The starting design was a nanobody of 126 residues, modelled against the peptide methionine sulfoxide reductase MsrA, an enzyme that repairs oxidized methionine. Everything said here about structures and binding comes from computation, not measurement.

The target sequence was: MTTHLPTGFETAIFGMGCFWGAERLLWQLEGVTSTAVGYAGGHTANPTYKDICYLDTGHAEVVQVVFNPAQITYQMLLKTFWESHNPTQGMRQGNDVGSQYRSMIMYTTETQRVEALASKDIYNEQLSAARYPAITTEIIAATEFFMAEEYHQRYLEKNPNGYCGIGGTGVSCPIASIHA

The starting binder sequence was: QVQLQESGGGLVQAGGSLTLSCAVSGLTFSILLMGWFRQAPGKEREFVAAIFWIGGGTYYTDSVKGRFTISRDNAKNTVFLQMNSLKPEDTAVYYCAALVRPYTFDGSSESDYDYWGQGTQVTVSS

Backbone model:
């Protein structure tokens, strides 16, 4: 396909703790066209970072990912998601405590819902065998995505020595993907 | 309400340049992609260029590649189309459009855009 046209895109939305580290992780994947960090999954409109920190907004820190399924599959994004953070920690991720850091998958298509749920079952089995607790990840239909403040976007590109609070369990997620 | 307002159109001689602007106001949703489309007299509206609001890249239809440049200023909620080496064939009403929450999308398809400006006339004389 010759085209320099903006076609063949799909979006995915993940919460896996501090969105600075999450965004860096995802923008490094070949086939990911765009990332943006923001807030979603709560009950307030137009939240700011201060609102997330100091008010009961219900929003998580999330990354919106634009990808081309012909170059990187949703299953490959799910594998990265599961392996890159601890999805068993409830309302925290590592040292980052609060509901804004909860593990979350927000599916944007029915296929994403099916694949996300199946991948959770697969990864639960692997974590159980490794003596981890059950997955606490919230898997829901995508809600409105509120873009975070500009200084948050690509933060670890702008600040290479900045904080990254995301780390995996060391447990592999054996989701197979098919490469073209 | 979300409103898109184009400006910068006008009459220009072939070989000249114009800069179109698109100011976005009333925003309650995150923008994913901004696009420029154009409609010449008697023709269907066609894709010209697009830019991701954060990260990503820029895209151009073949007939404008190398002559037109799309850019953005997120602080001003504004998208620009720099049009150089203008030709009479570029004569059209130019529309900006915003794509805000697509789950799958084709950014060259006008049907995937959620909000549209009123358009600005560009006329290129020989």
């Amino acid at each position: 396909m010759t085209t320099h046209l903006p076609t063949g895109f799909e979006t995915a939305i993940f919460g896996m703790g501090c969105f600075w580290g999450a965004e860096r992780l995802l923008w490094q994947l070949e086939g990911v066209t765009s990332t943006a960090v923001g807030y979603a999954g709560g009950h307030t409109a137009n939240p700011t970072y201060k609102d997330i920190c100091y008010l009961d907004t219900g929003h998580a820190e999330v990354v919106q990912v634009v990808f081309n399924p012909a170059q990187i599959t949703y299953q490959m994004l799910l594998k990265t998601f599961w392996e890159s953070h601890n999805p068993t920690q409830g309302m925290r991720q590592g040292n980052d405590v609060g509901s804004q850091y909860r593990s979350m998958i927000m599916y944007t298509t029915e296929t994403q819902r099916v694949e996300a749920l199946a991948s959770k079952d697969i990864y639960n089995e692997q974590l159980s065998a490794a003596r981890y607790p059950a997955i606490t990840t919230e898997i829901i239909a995508a809600t409105e995505f509120f873009m975070a403040e500009e200084y948050h976007q690509r933060y670890l590109e702008k600040n290479p020595n900045g904080y990254c609070g995301i780390g995996g369990t060391g447990v592999s997620c054996p989701i197979a993907s098919i490469h073209a | 309400q979300v409103q898109l307002q184009e400006s910068g159109g006008g009459l220009v001689q072939a070989g000249g340049s114009l800069t179109l602007s698109c100011a976005v106001s009333g925003l309650t949703f995150s923008i994913l992609l901004m696009g420029w489309f154009r409609q010449a007299p008697g023709k269907e509206r066609e894709f010209v260029a697009a830019i991701f609001w954060i990260g990503g890249g820029t895209y151009y239809t073949d007939s404008v590649k190398g002559r037109f440049t799309i850019s953005r200023d997120n602080a001003k909620n504004t998208v620009f189309l720099q049009m150089n080496s203008l030709k009479p064939e570029d004569t059209a009403v130019y529309y900006c459009a915003a794509l805000v929450r697509p789950y799958t999308f084709d950014g060259s398809s006008e049907s995937d855009y959620d909000y549209w400006g009123q358009g600005t006339q560009v006329t290129v004389s020989s």

Residues are numbered sequentially along each chain, not by an antibody scheme. The binder lay against the target's N-terminal loop and neighbouring strands. Its CDR3 ran along target residues Leu5 to Thr11, pairing backbones through Gly107 with Pro6 and through Tyr103 with Thr11. Binder residues Phe52, Tyr59 and Phe105 gathered around the target's Phe9, while framework residues Phe47 and Lys65 met the stretch from His4 to Pro6. This design served as the current lead.

With p.Trp53Phe in CDR2, the binder was predicted to hold the target less firmly. Neither ring made a lasting contact with the target, although the binder's Tyr59 lost touch with the target's His4. The tryptophan may have supported the loop's shape, but the contacts offered no direct explanation.

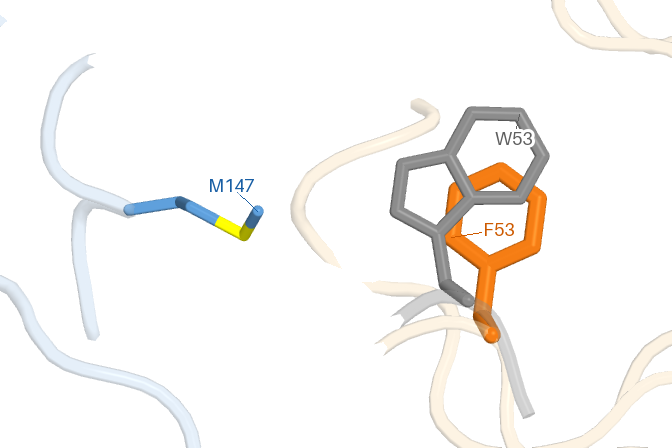
The p.Trp53Phe edit near target Met147, with the old side chain gray, the new one orange and target residues blue. These views use one predicted model apiece and draw its polar contacts as dashes; the discussion ignores those that don't recur across predictions.

The p.Phe52Ala form of the binder was expected to grip the target far less tightly. This CDR2 phenylalanine had rested against the target's Phe9 and Thr33, and with alanine the complex could not be modelled reliably. A methyl group probably left too much of that surface uncovered.

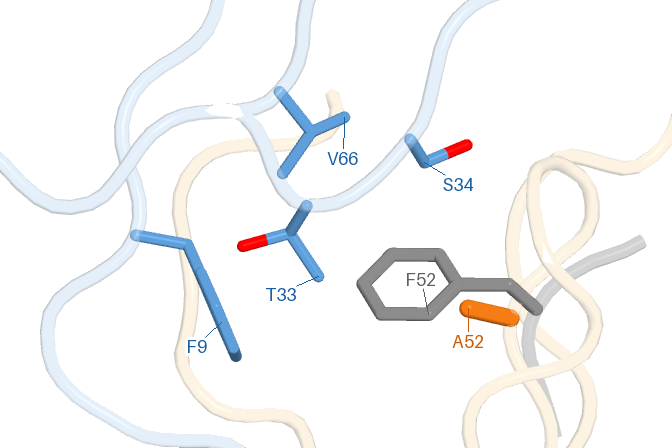
The p.Phe52Ala edit, laid onto the earlier pose, with target Phe9, Thr33, Ser34 and Val66.

The CDR2 edit p.Tyr59Met appeared highly detrimental to predicted binding. Tyrosine had spanned the target's His4, Leu5, Pro6 and Phe9, whereas the mutant found no convincing placement. Methionine is hydrophobic too, but a flexible chain was presumably a poor substitute for a broad, rigid ring against this loop.

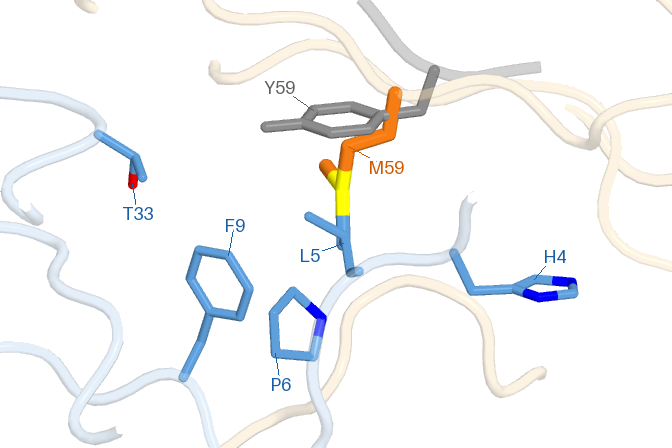
The p.Tyr59Met edit with target His4, Leu5, Pro6, Phe9 and Thr33.

Together, p.Arg101Gly, p.Gly107Ser and p.Ser108Thr in CDR3 rendered the binder much less potent in the prediction. Arg101 had touched the target's Glu144, Gly107 had hydrogen-bonded to Pro6, and Ser108 had leaned on Leu5 and Pro6. The mutant's position was uncertain. Added bulk beside Pro6 was a possible cause, though no edit could be singled out.

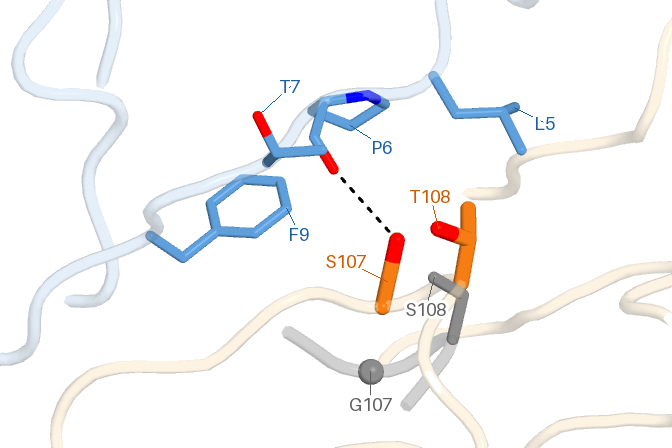
The p.Ser108Thr and p.Gly107Ser edits with target Leu5, Pro6, Thr7 and Phe9.

With p.Ala50Val in CDR2 and p.Pro102Leu and p.Phe105Trp in CDR3, the modelled binder held the target far less firmly. Ala50 had grazed the target's Pro6, Pro102 had made a backbone hydrogen bond to Thr11, and Phe105 had sat against Phe9 and Val66. Each replacement was larger, so crowding might explain why no dependable complex emerged.

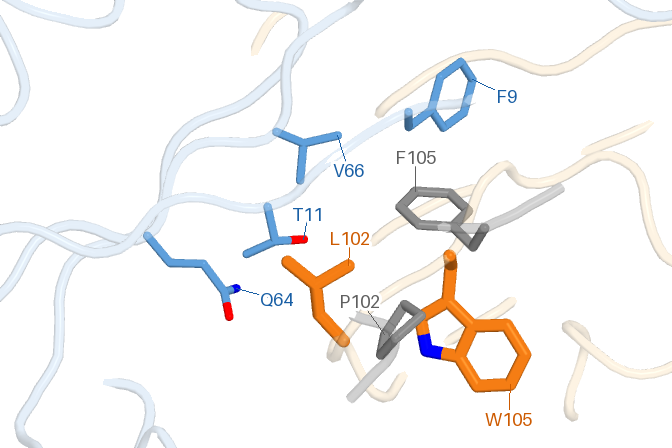
The p.Phe105Trp and p.Pro102Leu edits with target Phe9, Thr11, Gln64 and Val66.

The mutant combining p.Phe29Tyr, p.Phe52Glu and p.Gly107Leu was predicted to grip the target much less tightly, and its placement was unresolved. Phe29 in CDR1 had lacked a stable contact, so suspicion fell more on the charge introduced beside the target's Phe9 and on the loss of glycine beside Pro6.

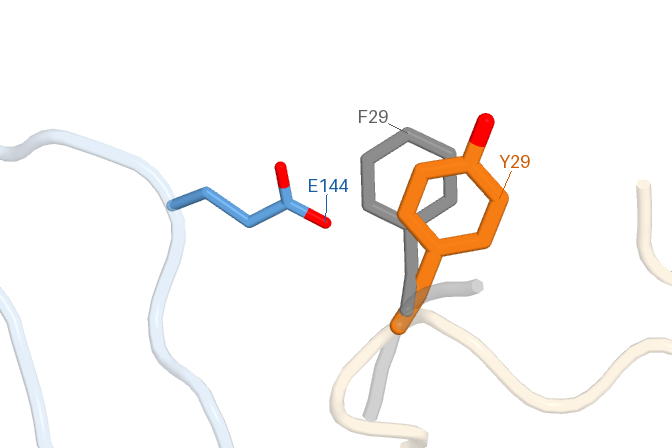
The p.Phe29Tyr edit, laid onto the earlier pose, near target Glu144.

The combination of p.Gly56Ser, p.Tyr103Thr and p.Ser108Tyr appeared severely detrimental to computed binding, leaving no trustworthy pose. Gly56 in CDR2 had made no persistent contact, but Tyr103 had bonded to the target's Thr11 and reached Thr108 and Ala142. A bulky ring in place of the binder's Ser108 may have fitted badly by Leu5 and Pro6, although the effects could not be separated.

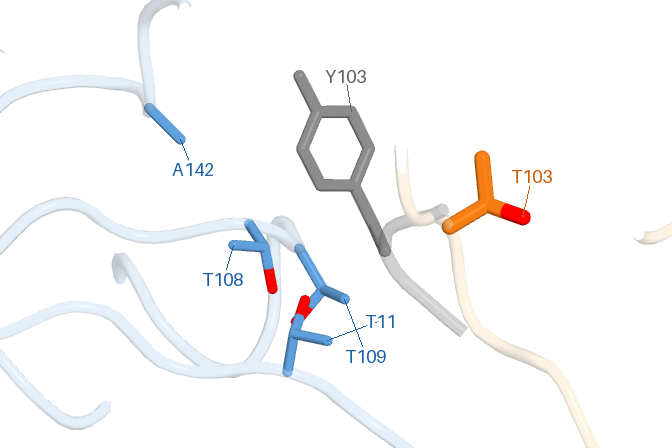
The p.Tyr103Thr edit, laid onto the earlier pose, with target Thr11, Thr108, Thr109 and Ala142.

On its own, p.Tyr103Gly rendered the binder more potent in the prediction. Glycine gave up the ring's contacts with the target's Thr108 and Ala142 but kept the backbone bonding to Thr11. Elsewhere in the binder, Leu32 shifted from the target's Val66 to Thr11, Pro102 lost its bond to Thr11, and Ser108 left Leu5. A gain despite these losses suggested that the backbone mattered more than the ring here, and that glycine perhaps let CDR3 settle with less strain. This mutant became the current lead.

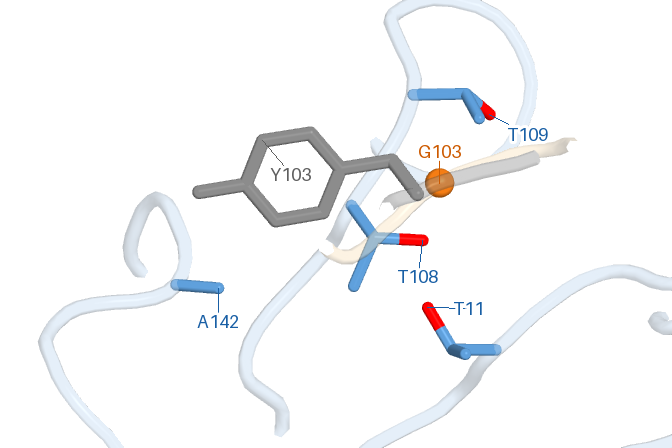
The p.Tyr103Gly edit with target Thr11, Thr108, Thr109 and Ala142.

With p.Ser108Arg added, the binder was expected to hold the target less firmly. Arginine lay against the target's Leu5 instead of Pro6. Although the binder's Leu32 picked up Gln64, its Phe47 and Gly107 both lost Pro6, and Asp106 lost Thr7. The long, charged side chain seemed to pry the binder off this loop, and the edit was dropped.

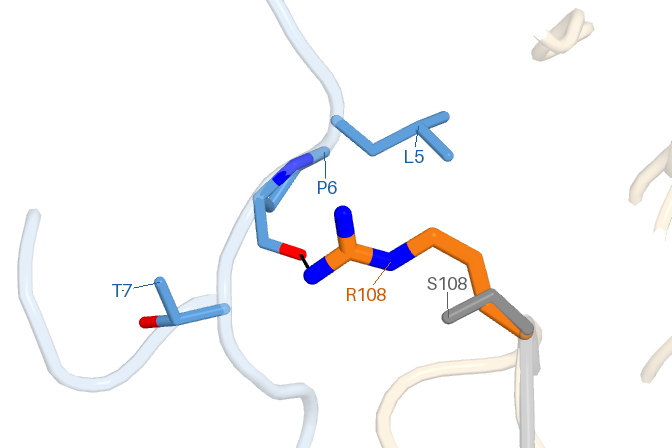
The p.Ser108Arg edit with target Leu5, Pro6 and Thr7.

The form carrying p.Phe52Lys, p.Tyr59Asn and p.Gly107Tyr gripped the target far less tightly in the model and could not be placed with confidence. In the current lead, Phe52 covered the target's Phe9, Thr33 and Val66, Tyr59 covered the N-terminal loop, and Gly107 bonded to Pro6. Exchanging both rings for polar groups probably stripped away much of the hydrophobic contact.

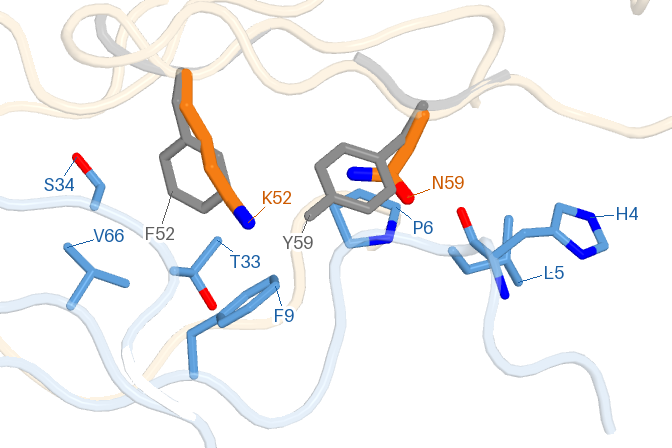
The p.Phe52Lys and p.Tyr59Asn edits, laid onto the earlier pose, with target His4, Leu5, Pro6, Phe9, Thr33, Ser34 and Val66.

The edit p.Phe105Tyr appeared detrimental to predicted binding. Tyrosine retained the packing and backbone hydrogen bond that phenylalanine made with the target's Phe9 in the current lead, but lost Val66. The binder's Leu32 and Leu33 gained Phe9, while Phe47, Phe52 and Ile54 lost contacts with Pro6, Thr33 and Ser34, respectively. The added hydroxyl was probably ill suited to this nonpolar spot.

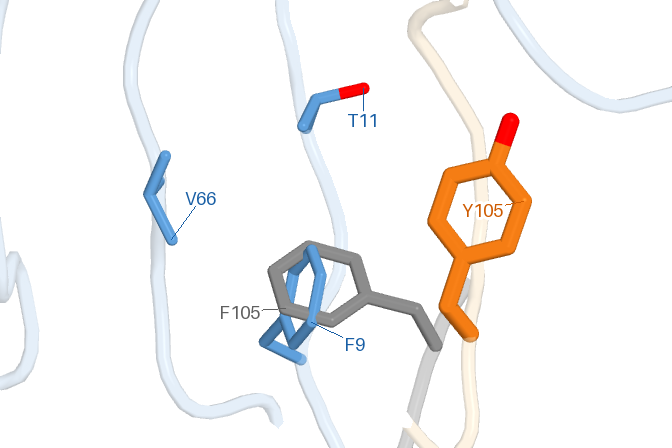
The p.Phe105Tyr edit with target Phe9, Thr11 and Val66.

In CDR1, p.Leu33Arg rendered the modelled binder far less potent, with no reliable binding arrangement. Leucine had only brushed the target's Pro6, so lost contact alone explained little. More likely, a large, charged group could not be accommodated near Pro6 and Phe9, or it disturbed the binder's own packing.

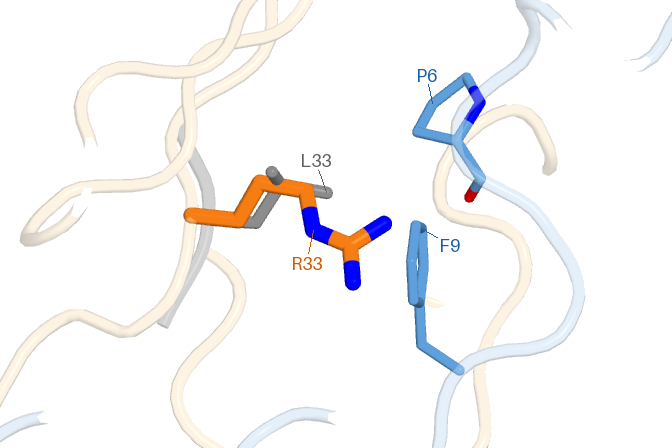
The p.Leu33Arg edit, laid onto the earlier pose, with target Pro6 and Phe9.

With p.Ser108Asn, the binder was predicted to hold the target more firmly. Like serine, asparagine rested on the target's Pro6, and the binder's Asp106 now formed a hydrogen bond to the backbone of Gly8. A compact, neutral amide may have steadied the turn where arginine had disrupted it. This mutant, which also carried Gly103, became the current lead.

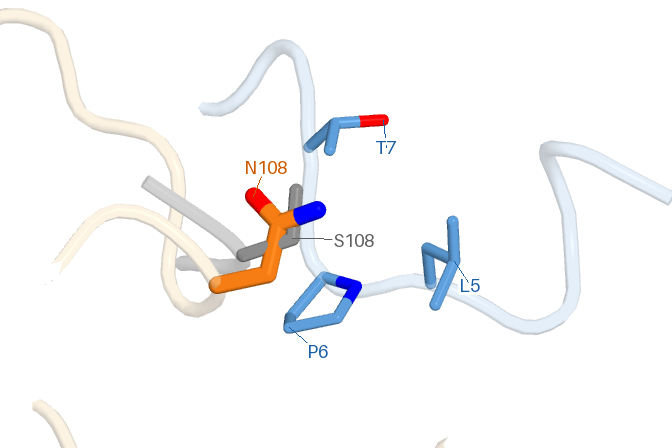
The p.Ser108Asn edit with target Leu5, Pro6 and Thr7.

The form with p.Phe29Leu, p.Ile54Met and p.Arg101Gly was computed to grip the target more tightly. In CDR2, Met54 kept the backbone bond to the target's Ser34 and reached Gln153 instead of Ala36 and Met147. Leu29 grazed Glu144 instead of Phe145, and Gly101 brushed Gln64, where arginine had no longer made a regular contact. The binder's Gly56 gained a backbone pairing with Thr33, and Pro102 moved from the target's Thr108 to Ile13 and Ala142, while Phe52 lost Ser34 and Tyr59 lost Phe9. The new backbone pairing may have helped, but no individual edit could be credited. All three were carried into the current lead.

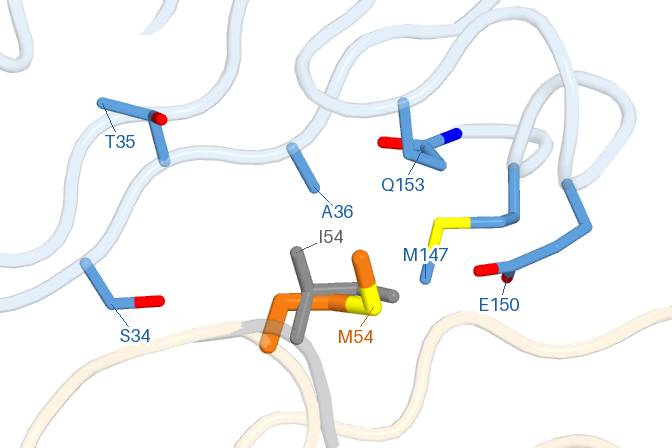
The p.Ile54Met edit with target Ser34, Thr35, Ala36, Met147, Glu150 and Gln153.

Tested alone, p.Gly107Tyr appeared detrimental to modelled binding. Tyrosine lay against the target's Thr7 and Phe9, and both it and Asp106 hydrogen-bonded to Thr7. However, the backbone pairing with Pro6 disappeared, the binder's Phe47 lost Leu5 and Pro6, and Tyr59 lost Leu5. The new contacts apparently did not compensate for the close fit that glycine had allowed, and glycine stayed.

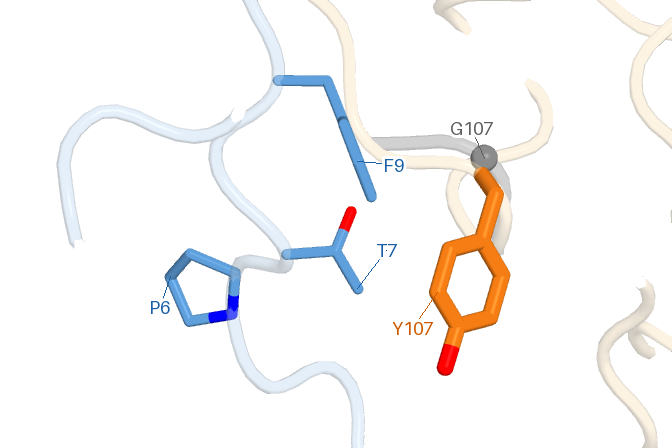
The p.Gly107Tyr edit with target Pro6, Thr7 and Phe9.

The edit p.Phe105Met rendered the binder much less potent in the prediction. Methionine preserved the contacts with the target's Phe9 and Val66 and added a backbone bond with Gly8, while Pro102 regained the target's Thr108. Meanwhile, the binder's Asp106 lost its bond to Gly8 and Asn108 left Pro6. These changes did not fully explain so large a drop, though a flexible chain may have filled the site less well than a flat ring.

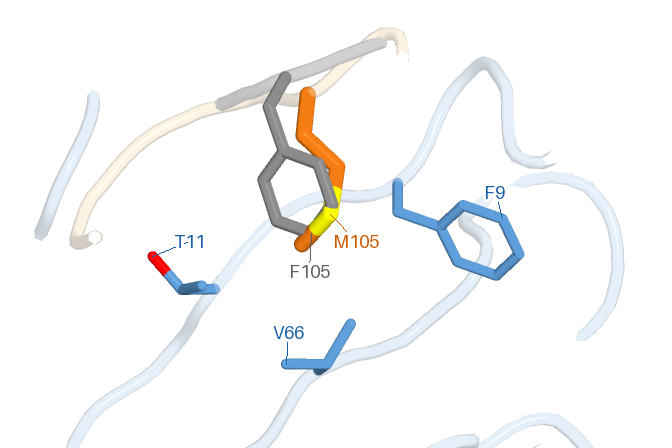
The p.Phe105Met edit with target Phe9, Thr11 and Val66.

With p.Phe52Ile, p.Gly101Ser and p.Pro102Leu, the binder was expected to hold the target about as firmly as the current lead did. Ile52 kept the target's Phe9 and Thr33 but not Val66, Ser101 lost the faint contact with Gln64, and Leu102 exchanged Ile13 and Ala142 for Thr11 and Thr108. The binder's Tyr59 recovered Phe9, while Gly56 lost its pairing with Thr33. Gains and losses may have cancelled, and the edits were not retained.

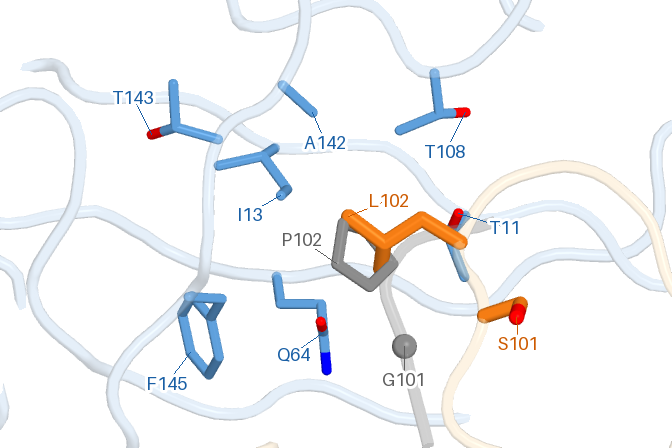
The p.Pro102Leu and p.Gly101Ser edits with target Thr11, Ile13, Gln64, Thr108, Ala142, Thr143 and Phe145.

The best design overall thus carried p.Phe29Leu, p.Ile54Met, p.Arg101Gly, p.Tyr103Gly and p.Ser108Asn. It was predicted to bind far better than the starting design, and its interface was modelled with confidence.

Its sequence was: QVQLQESGGGLVQAGGSLTLSCAVSGLTLSILLMGWFRQAPGKEREFVAAIFWMGGGTYYTDSVKGRFTISRDNAKNTVFLQMNSLKPEDTAVYYCAALVGPGTFDGNSESDYDYWGQGTQVTVSS

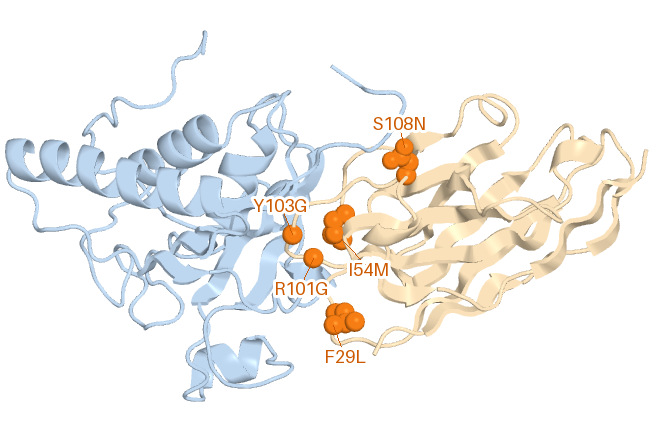
The whole final complex, with the target pale blue, the binder pale orange and side chains that differ from the start as orange spheres.

Against this target, the predictions favored a CDR3 whose backbone followed the N-terminal segment closely, with binder residues 103, 105 and 107 pairing with the target's Thr11, Phe9 and Pro6. Glycine did best at 103 and 107, and compact, neutral asparagine at 108. Nonpolar packing supported this arrangement: phenylalanine at 105 against Phe9 and Val66, a sizeable hydrophobic residue at 52 against Phe9 and Thr33, and Tyr59 with Phe47 against Leu5 and Pro6. The best design also bonded to the target's Ser34 and Thr33 through the backbones of Met54 and Gly56, although Met54 was tested only alongside Leu29 and Gly101.

The predictions disfavored arginine at binder positions 33 and 108, alanine at 52, methionine in place of the rings at 59 and 105, tyrosine at 105 or 107, and phenylalanine in place of Trp53. On the whole, they favored a close backbone fit along the target's loop, with hydrophobic cover around Phe9, over larger side chains that gained contacts by disturbing that fit.